Shaping a minibinder for a Vibrio WYL domain

This site asks a binder to cover greasy side chains while also finding partners for polar groups, which are costly to bury unpaired. The target, a WYL domain-containing protein from Vibrio, presents leucines and a histidine on a helix, hydrophobic strand residues, and loops with exposed backbone.

Target sequence: MALPTIREWSDEQRQVLNAVHTALLHNRMLKISSQVLQQEKALIEPLGLSVQCDALLLLFRLSGQHTIRTLALPLIDEASVSTFSFTYPTDFNVERFMREHAEIRASQI

Starting binder, a 90-residue helical design: SARAEVKRLLRRAEAIVRAMTELQRAGLPPIELLVRLHNFHHQFQQAERAIEEGGPDEERFARRLAELQREFDEFEREMEEYAREMFGGR

Backbone model:
Amino acid sequence: MALPTIREWSDEQRQVLNAVHTALLHNRMLKISSQVLQQEKALIEPLGLSVQCDALLLLFRLSGQHTIRTLALPLIDEASVSTFSFTYPTDFNVERFMREHAEIRASQI
Amino acid sequence: SARAEVKRLLRRAEAIVRAMTELQRAGLPPIELLVRLHNFHHQFQQAERAIEEGGPDEERFARRLAELQREFDEFEREMEEYAREMFGGR
Repeated sequence: MALPTIREWSDEQRQVLNAVHTALLHNRMLKISSQVLQQEKALIEPLGLSVQCDALLLLFRLSGQHTIRTLALPLIDEASVSTFSFTYPTDFNVERFMREHAEIRASQI
Repeated sequence: SARAEVKRLLRRAEAIVRAMTELQRAGLPPIELLVRLHNFHHQFQQAERAIEEGGPDEERFARRLAELQREFDEFEREMEEYAREMFGGR
């Protein structure tokens, strides 16, 4: 709700979102750059999007890893669709994942 | 058949993605709709794969697929209303 409309996003932010959208649609791996990640050009499997608080989050796996991670889209400096495809996980569901992780955070008082 | 039904749902989802791409170029899609669209699309892909890999419990699968289809029909109506309001068909 607090996110601006896409018209108000910078050209760079719109390009990142467009690459994410394309990769999600076609189950393609995405190459991303972010200072939050230890890799300058990380190859990832994008799994979905979620809005939490006032942030748009990308849910993904680093190539070759099982752990699901999240990263806010503004923290992605660059993104491009790779030539590699992947198989979407059989039992993954964005809403269930976010609900389970919200419950974990709530219990950590 | 369940396979044919899932394929029809996937084709519908892909058509909406193409429309969303046009809205995105105009800077207009609400992010929440984009998020929901991808979630539906991936659920349909998972359903298709489950059928191809050995068939799930037929009754439970059919109930879940019918629920998903009803939710997607409502979502599609929301998308059509949004597109009409923003572009007016005018």

Nothing here is measured: the structures are computed, and every effect on binding is a judgment drawn from a modelled interface. Substitutions are always in the binder, and the starting design is the first running best.

1. With glutamine in place of His42, in helix 2, does predicted binding go down? Result: yes, sharply. The histidine packs against target Leu24 and Tyr88 and hydrogen-bonds to the Leu24 backbone. Glutamine keeps the bond and the Tyr88 contact but loses the Leu24 packing, suggesting that a flat ring fills this spot better. Binder Gln24 and Arg49 also lose hydrogen bonds, though Gln43 gains one.

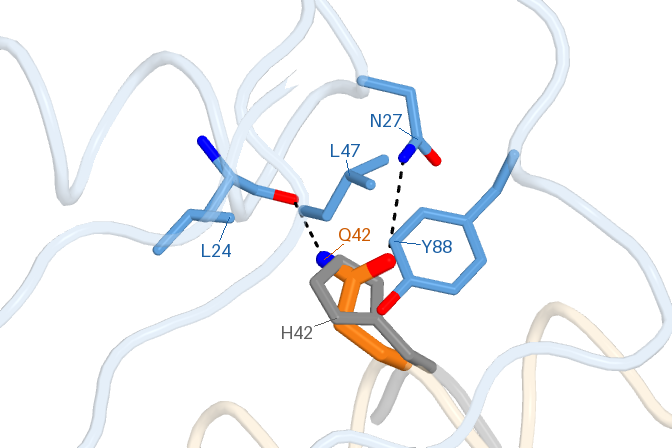
Glutamine in place of His42 near target Leu24 and Tyr88, with the old side chain gray, the new one orange and target residues blue. The close-ups each come from a single predicted structure, whose polar contacts are dashed; only those that persist from model to model count as bonds in the text.

2. Is a variant with valine in place of Ala26, phenylalanine in place of His41 and asparagine in place of Gln46 predicted to improve on the running best? Result: no, it is a step backward. Loop position 26 hardly meets the target, and Phe41 rests on target Leu25 as histidine does. In helix 2, the shorter Asn46 still bonds to the backbone of target Thr90 and Phe92 but loses the Pro89 bond and Tyr88 packing. Lost reach is a plausible cause, though untested alone.

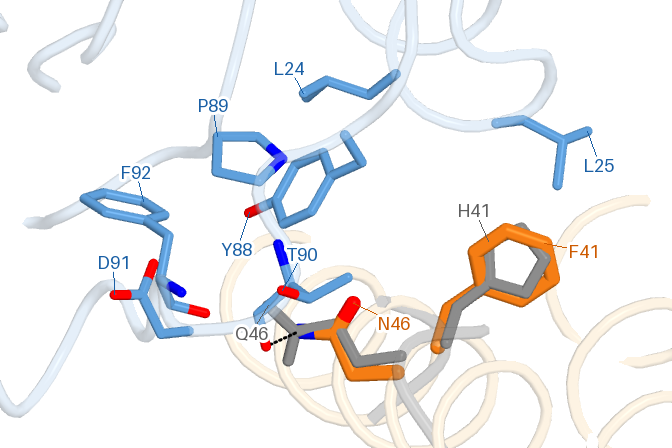
Asparagine in place of Gln46 and phenylalanine in place of His41, with target Leu25 and the Tyr88 to Phe92 loop.

3. Should asparagine in place of His41 be considered a predicted downgrade? Result: no, essentially a lateral move, and histidine stays. The smaller side chain only grazes target Leu25, so close packing from this helix 2 position seems dispensable.

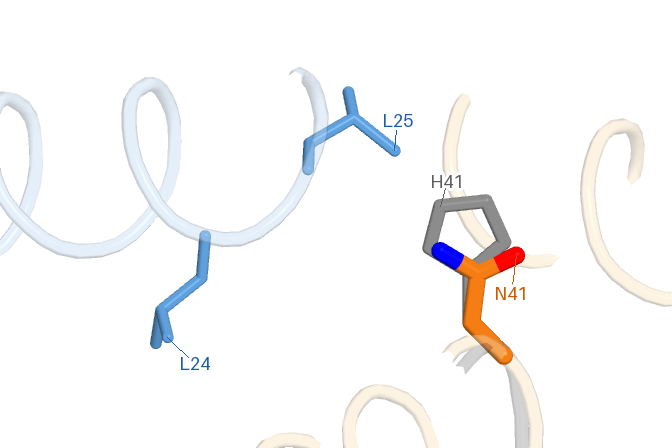
Asparagine in place of His41, beside target Leu24 and Leu25.

4. Does modelled binding fall with aspartate in place of both Glu32 and Asn39, in helix 2? Result: yes, it falls. Asp32 makes only a faint new contact with target Leu3. Asn39 packs on target Val94, whereas Asp39 brings a negative charge close to target Glu95. Repulsion is a likely contributor, and binder Arg49 also loses its bond to target Thr90.

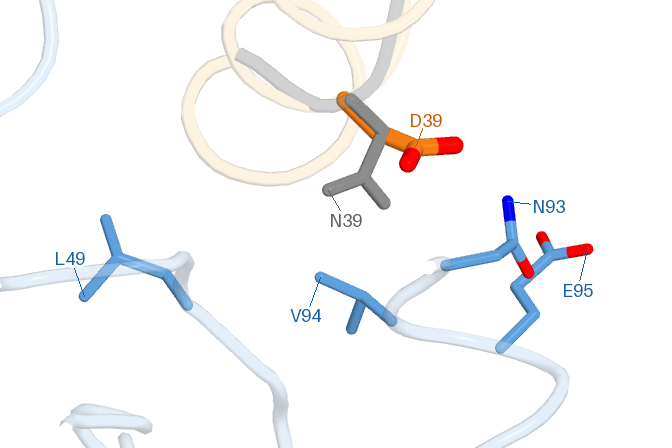
Aspartate in place of Asn39, near target Val94 and Glu95.

5. Do alanine in place of Pro29, histidine in place of Asn39 and arginine in place of Gly55 make a predicted improvement? Result: yes, and all three enter the running best. His39 packs against target Glu95 rather than Val94, offering a ring with no negative charge. In the loops, Ala29 touches target Ile6 more lightly than proline, and position 55 remains without steady contact. The credit cannot be divided among them.

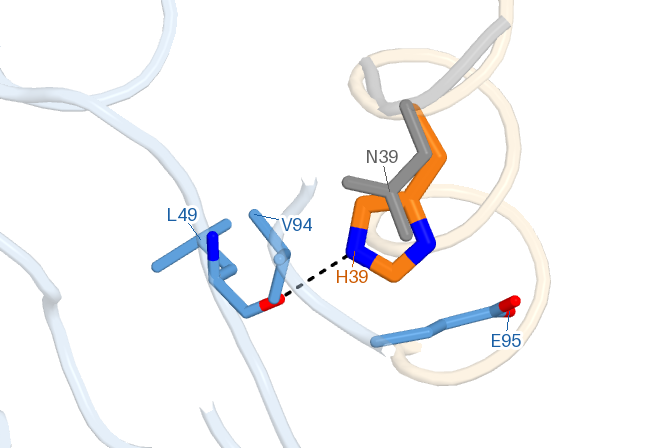
Histidine in place of Asn39, with target Leu49, Val94 and Glu95.

6. Is methionine in place of Gln43, in helix 2, expected to be a downgrade? Result: no, it is about level, and glutamine stays. Methionine turns a glancing contact with target Asn93 into packing, but a greasy side chain probably gains little against a polar loop residue.

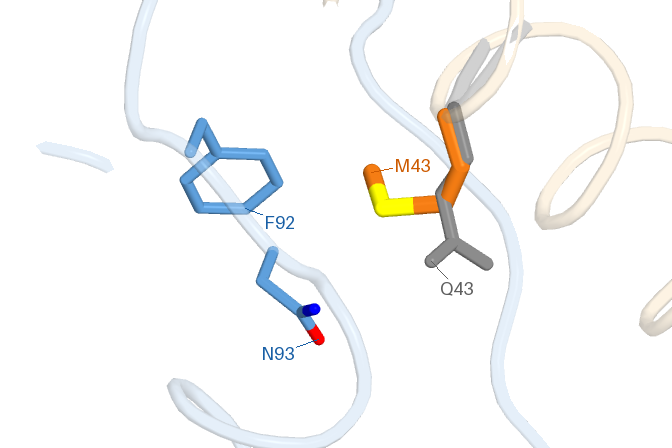
Methionine in place of Gln43, near target Phe92 and Asn93.

7. Does predicted binding drop with glycine in place of Leu34 and isoleucine in place of His39? Result: yes, steeply. No reliable bound arrangement emerges, so the new contacts are unknown. In the running best, Leu34 lies against target Leu17 and His21, and His39 against Glu95. Glycine removes a hydrophobic side chain and tends to loosen a helix, which could explain the loss, but isoleucine may share the blame.

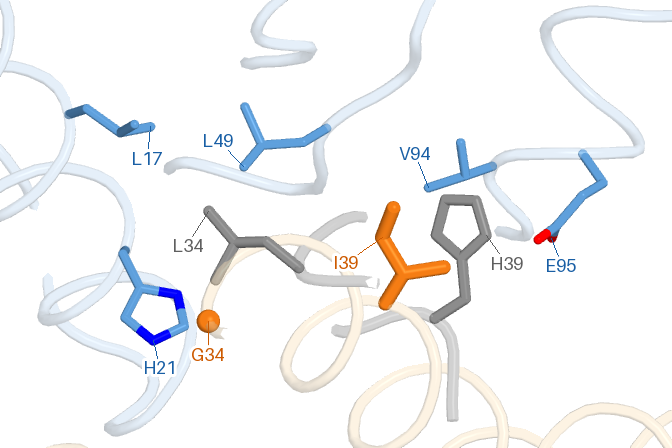
Glycine in place of Leu34 and isoleucine in place of His39, with target Leu17, His21, Val94 and Glu95.

8. Is the running best predicted to improve with serine in place of Ile31, asparagine in place of Arg49 and leucine in place of Arg64? Result: no, this is a large step backward, and again the complex cannot be modelled with confidence. At opposite ends of helix 2, Ile31 packs on target Ile6 and Leu56, while Arg49 bonds to Thr90 and the Tyr88 backbone. Small polar replacements may release both ends. Arg64, in helix 3, has no lasting target contact to lose.

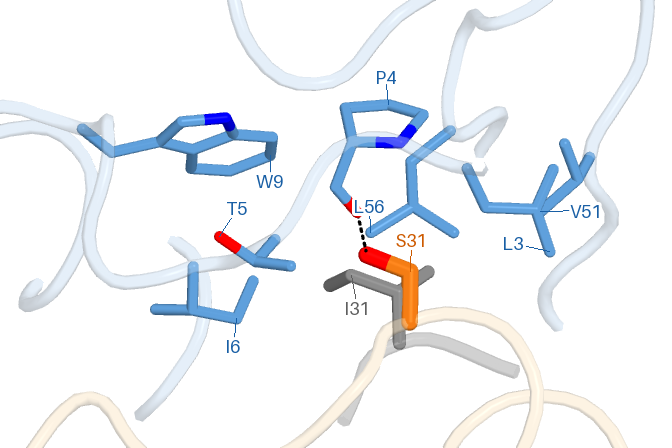
Serine in place of Ile31, with target Ile6, Trp9 and Leu56.

9. Do asparagine in place of Leu28, alanine in place of Ile31 and glutamine in place of His42 amount to a predicted downgrade? Result: yes, a large one. Loop position 28 loses its light touch on target Ile6 and Arg7. Ala31 only brushes Ile6 and misses Leu56. Gln42 stays on target Tyr88 but leaves Leu24, bonding to the Leu47 backbone instead. That substitution is costly alone in variant 1, and thinner packing at 31 may add to the damage.

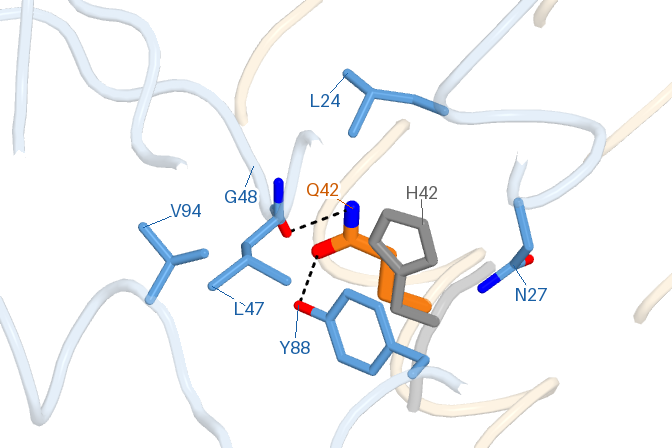
Glutamine in place of His42, among target Leu24, Leu47 and Tyr88.

10. With leucine in place of Gln24, in helix 1, does computed binding go down? Result: no, it goes up, and leucine joins the running best. Glutamine packs on target Leu17 and Asn18 and hydrogen-bonds to the latter. Leucine gives up that bond and settles against target Leu17 and His21, so hydrophobic cover appears to be worth more here. Binder Thr21 and Leu34 stop packing on His21, while Ala29 gains packing and a backbone bond with target Ile6, and Pro30 meets Leu3.

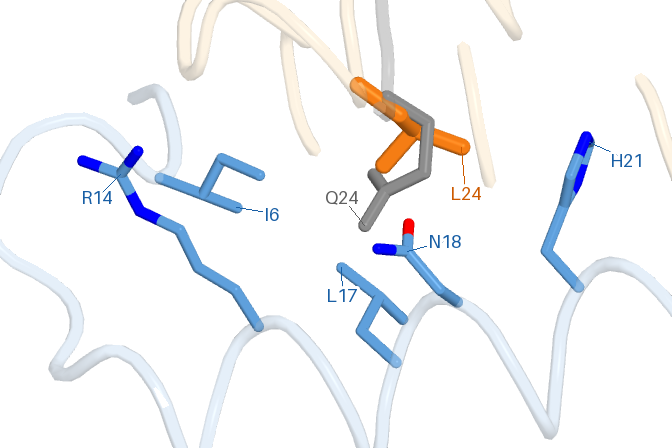
Leucine in place of Gln24, with target Leu17, Asn18 and His21.

11. Would arginine in place of Pro30, leucine in place of Ile31 and isoleucine in place of Leu34 be a predicted improvement? Result: no, a major setback. Loop residue Pro30 packs on target Leu3, whereas arginine merely skims that end of the chain. Leu31 keeps target Trp9 and Leu56 but trades Thr5 and Ile6 for packing on Pro4. Ile34 loses close contact with target Leu17 and Leu49, and binder His42 loses its bond to the Leu24 backbone. Shape may matter as much as greasiness, although no substitution is isolated.

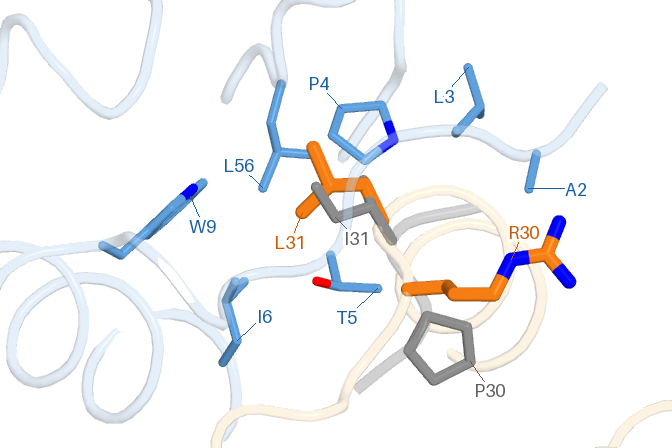
Leucine in place of Ile31 and arginine in place of Pro30, with target Leu3, Ile6, Trp9 and Leu56.

12. Does aspartate in place of Glu52 count as a predicted downgrade? Result: no, it makes little difference and is not kept. The charge is unchanged, and neither side chain holds a contact with the target from this spot late in helix 2.

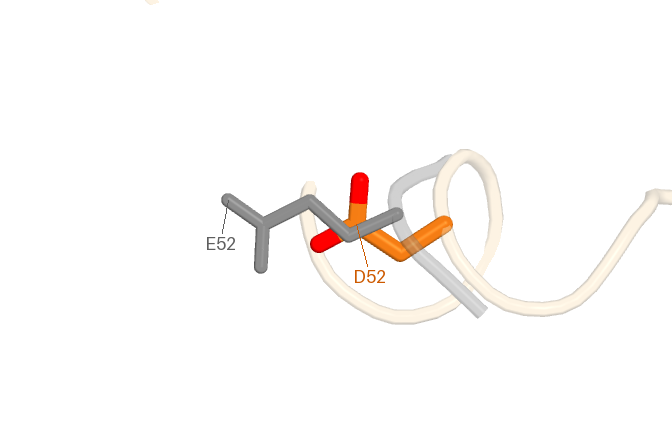
Aspartate in place of Glu52, with no target residue near enough to draw.

13. Is binding expected to weaken with serine in place of Pro30 and tyrosine in place of Val35? Result: yes, it weakens. Serine still packs on target Leu3. In helix 2, Val35 sits on target Leu49 and Ser50, while tyrosine reaches Leu49 and Val51, and binder His39 loses its hold on Leu49 and Val94. The ring may be too bulky against this strand, or the loop may miss proline's rigidity.

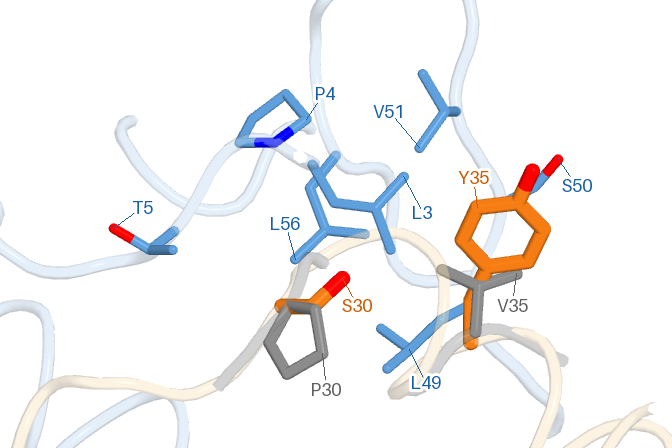
Tyrosine in place of Val35 and serine in place of Pro30, with target Leu3, Leu49, Ser50 and Val51.

14. Is arginine in place of Glu80, in helix 3, a predicted improvement? Result: no, roughly equal, so glutamate stays. Neither residue engages the target, which probably explains why reversing the charge matters so little. Binder His39 again lets go of target Leu49 and Val94, here at no evident cost.

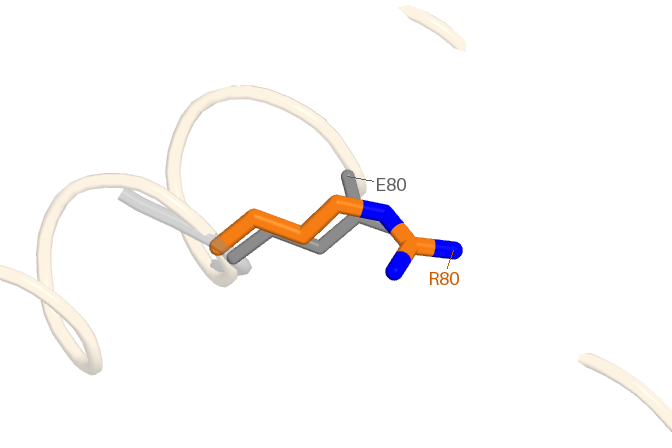
Arginine in place of Glu80, with no target residue close enough to show.

15. Should arginine in place of Gln43 be called a downgrade in predicted binding? Result: no, another sideways move, and it is not adopted. Like glutamine, arginine only grazes target Asn93. Together with the methionine variant, this suggests a tolerant position.

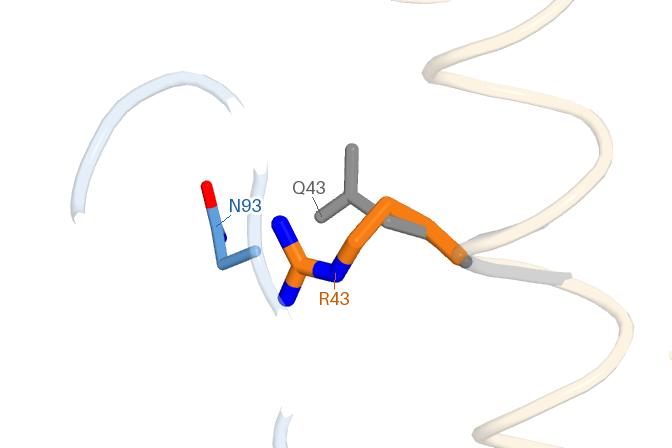
Arginine in place of Gln43, beside target Asn93.

16. Does modelled binding decline with aspartate in place of Thr21 and alanine in place of Val35? Result: no, it rises, and both are carried forward. In helix 1, Asp21 hydrogen-bonds to target His21 as threonine does, and a carboxylate may be the better partner. Ala35 keeps target Leu49 but leaves Ser50. Binder Ile31 gains packing on target Pro4 and Val51 while losing Thr5, and Gln43 bonds to the Phe92 backbone. The smaller residue may let helix 2 settle closer, but either substitution could be responsible.

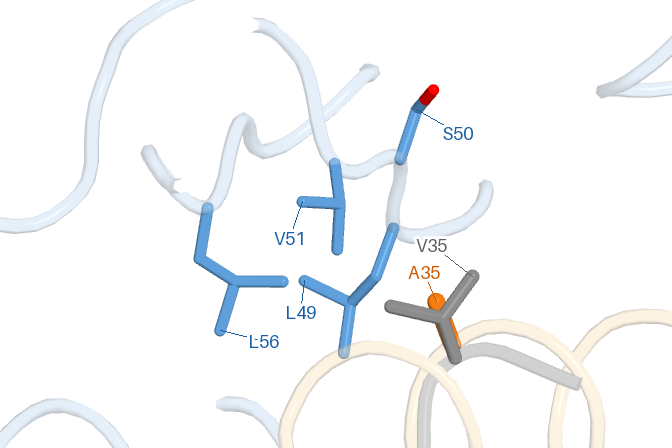
Alanine in place of Val35, with target Leu49, Ser50 and Val51.

17. Are histidine in place of Ala35 and isoleucine in place of His41 predicted to improve on the running best? Result: no, they are a long step backward. Ile41 still packs on target Leu25, but His35 shifts from Leu49 to Ser50 and Val51. Despite some new contacts, binder Gly27 loses its backbone bond to target Arg7, Ala29 its packing on Ile6, and Leu34 its packing on Leu49. Since position 41 tolerates asparagine, crowding at 35 is the likelier cause.

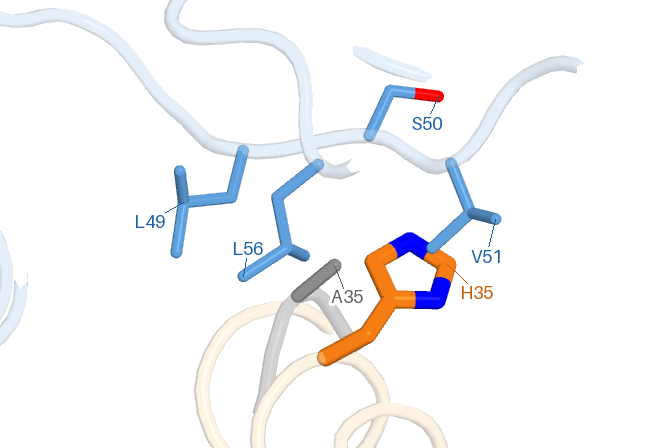
Histidine in place of Ala35, against target Leu49, Ser50 and Val51.

The best design overall is variant 16, which carries Asp21, Leu24, Ala29, Ala35, His39 and Arg55. Its interface is modelled with confidence, and its predicted binding is far better than that of the starting design.

Final sequence: SARAEVKRLLRRAEAIVRAMDELLRAGLAPIELLARLHHFHHQFQQAERAIEEGRPDEERFARRLAELQREFDEFEREMEEYAREMFGGR

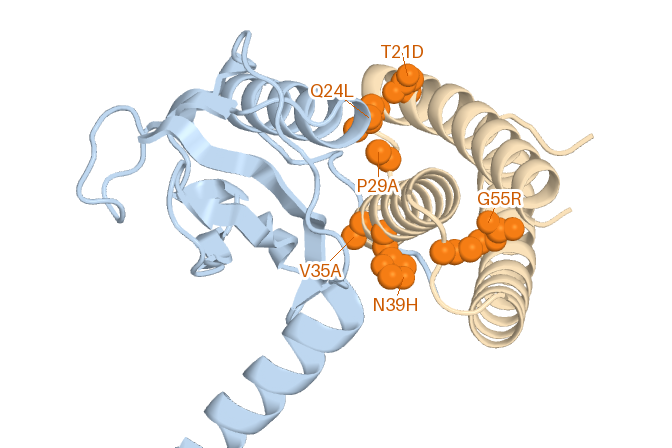
The final complex, with the target pale blue, the binder pale orange and side chains that differ from the start as orange spheres.

What does this target want from a binder? The predictions favor hydrophobic cover at one end of the site: binder Leu24 on target His21, Ile31 on Pro4, Val51 and Leu56, and Leu34 on Leu17 and Leu49, with a small residue at 35. The binder's loop at 27 to 31 pairs with the target's backbone, while Asp21 and His38 hydrogen-bond to target His21. Further along helix 2, they favor histidine at 42 against target Leu24 and Tyr88, histidine at 39 beside Glu95, and the long polar Gln46 and Arg49 reaching the backbone of the target loop from Tyr88 to Phe92.

The clearest thing to avoid is glutamine at 42. On evidence from combined substitutions, the predictions also disfavor negative charge at 39, rings at 35, a shorter side chain at 46, and shrinking or reshaping 31 and 34. Positions 41, 43, 52 and 80 accept the single substitutions tried with little predicted change.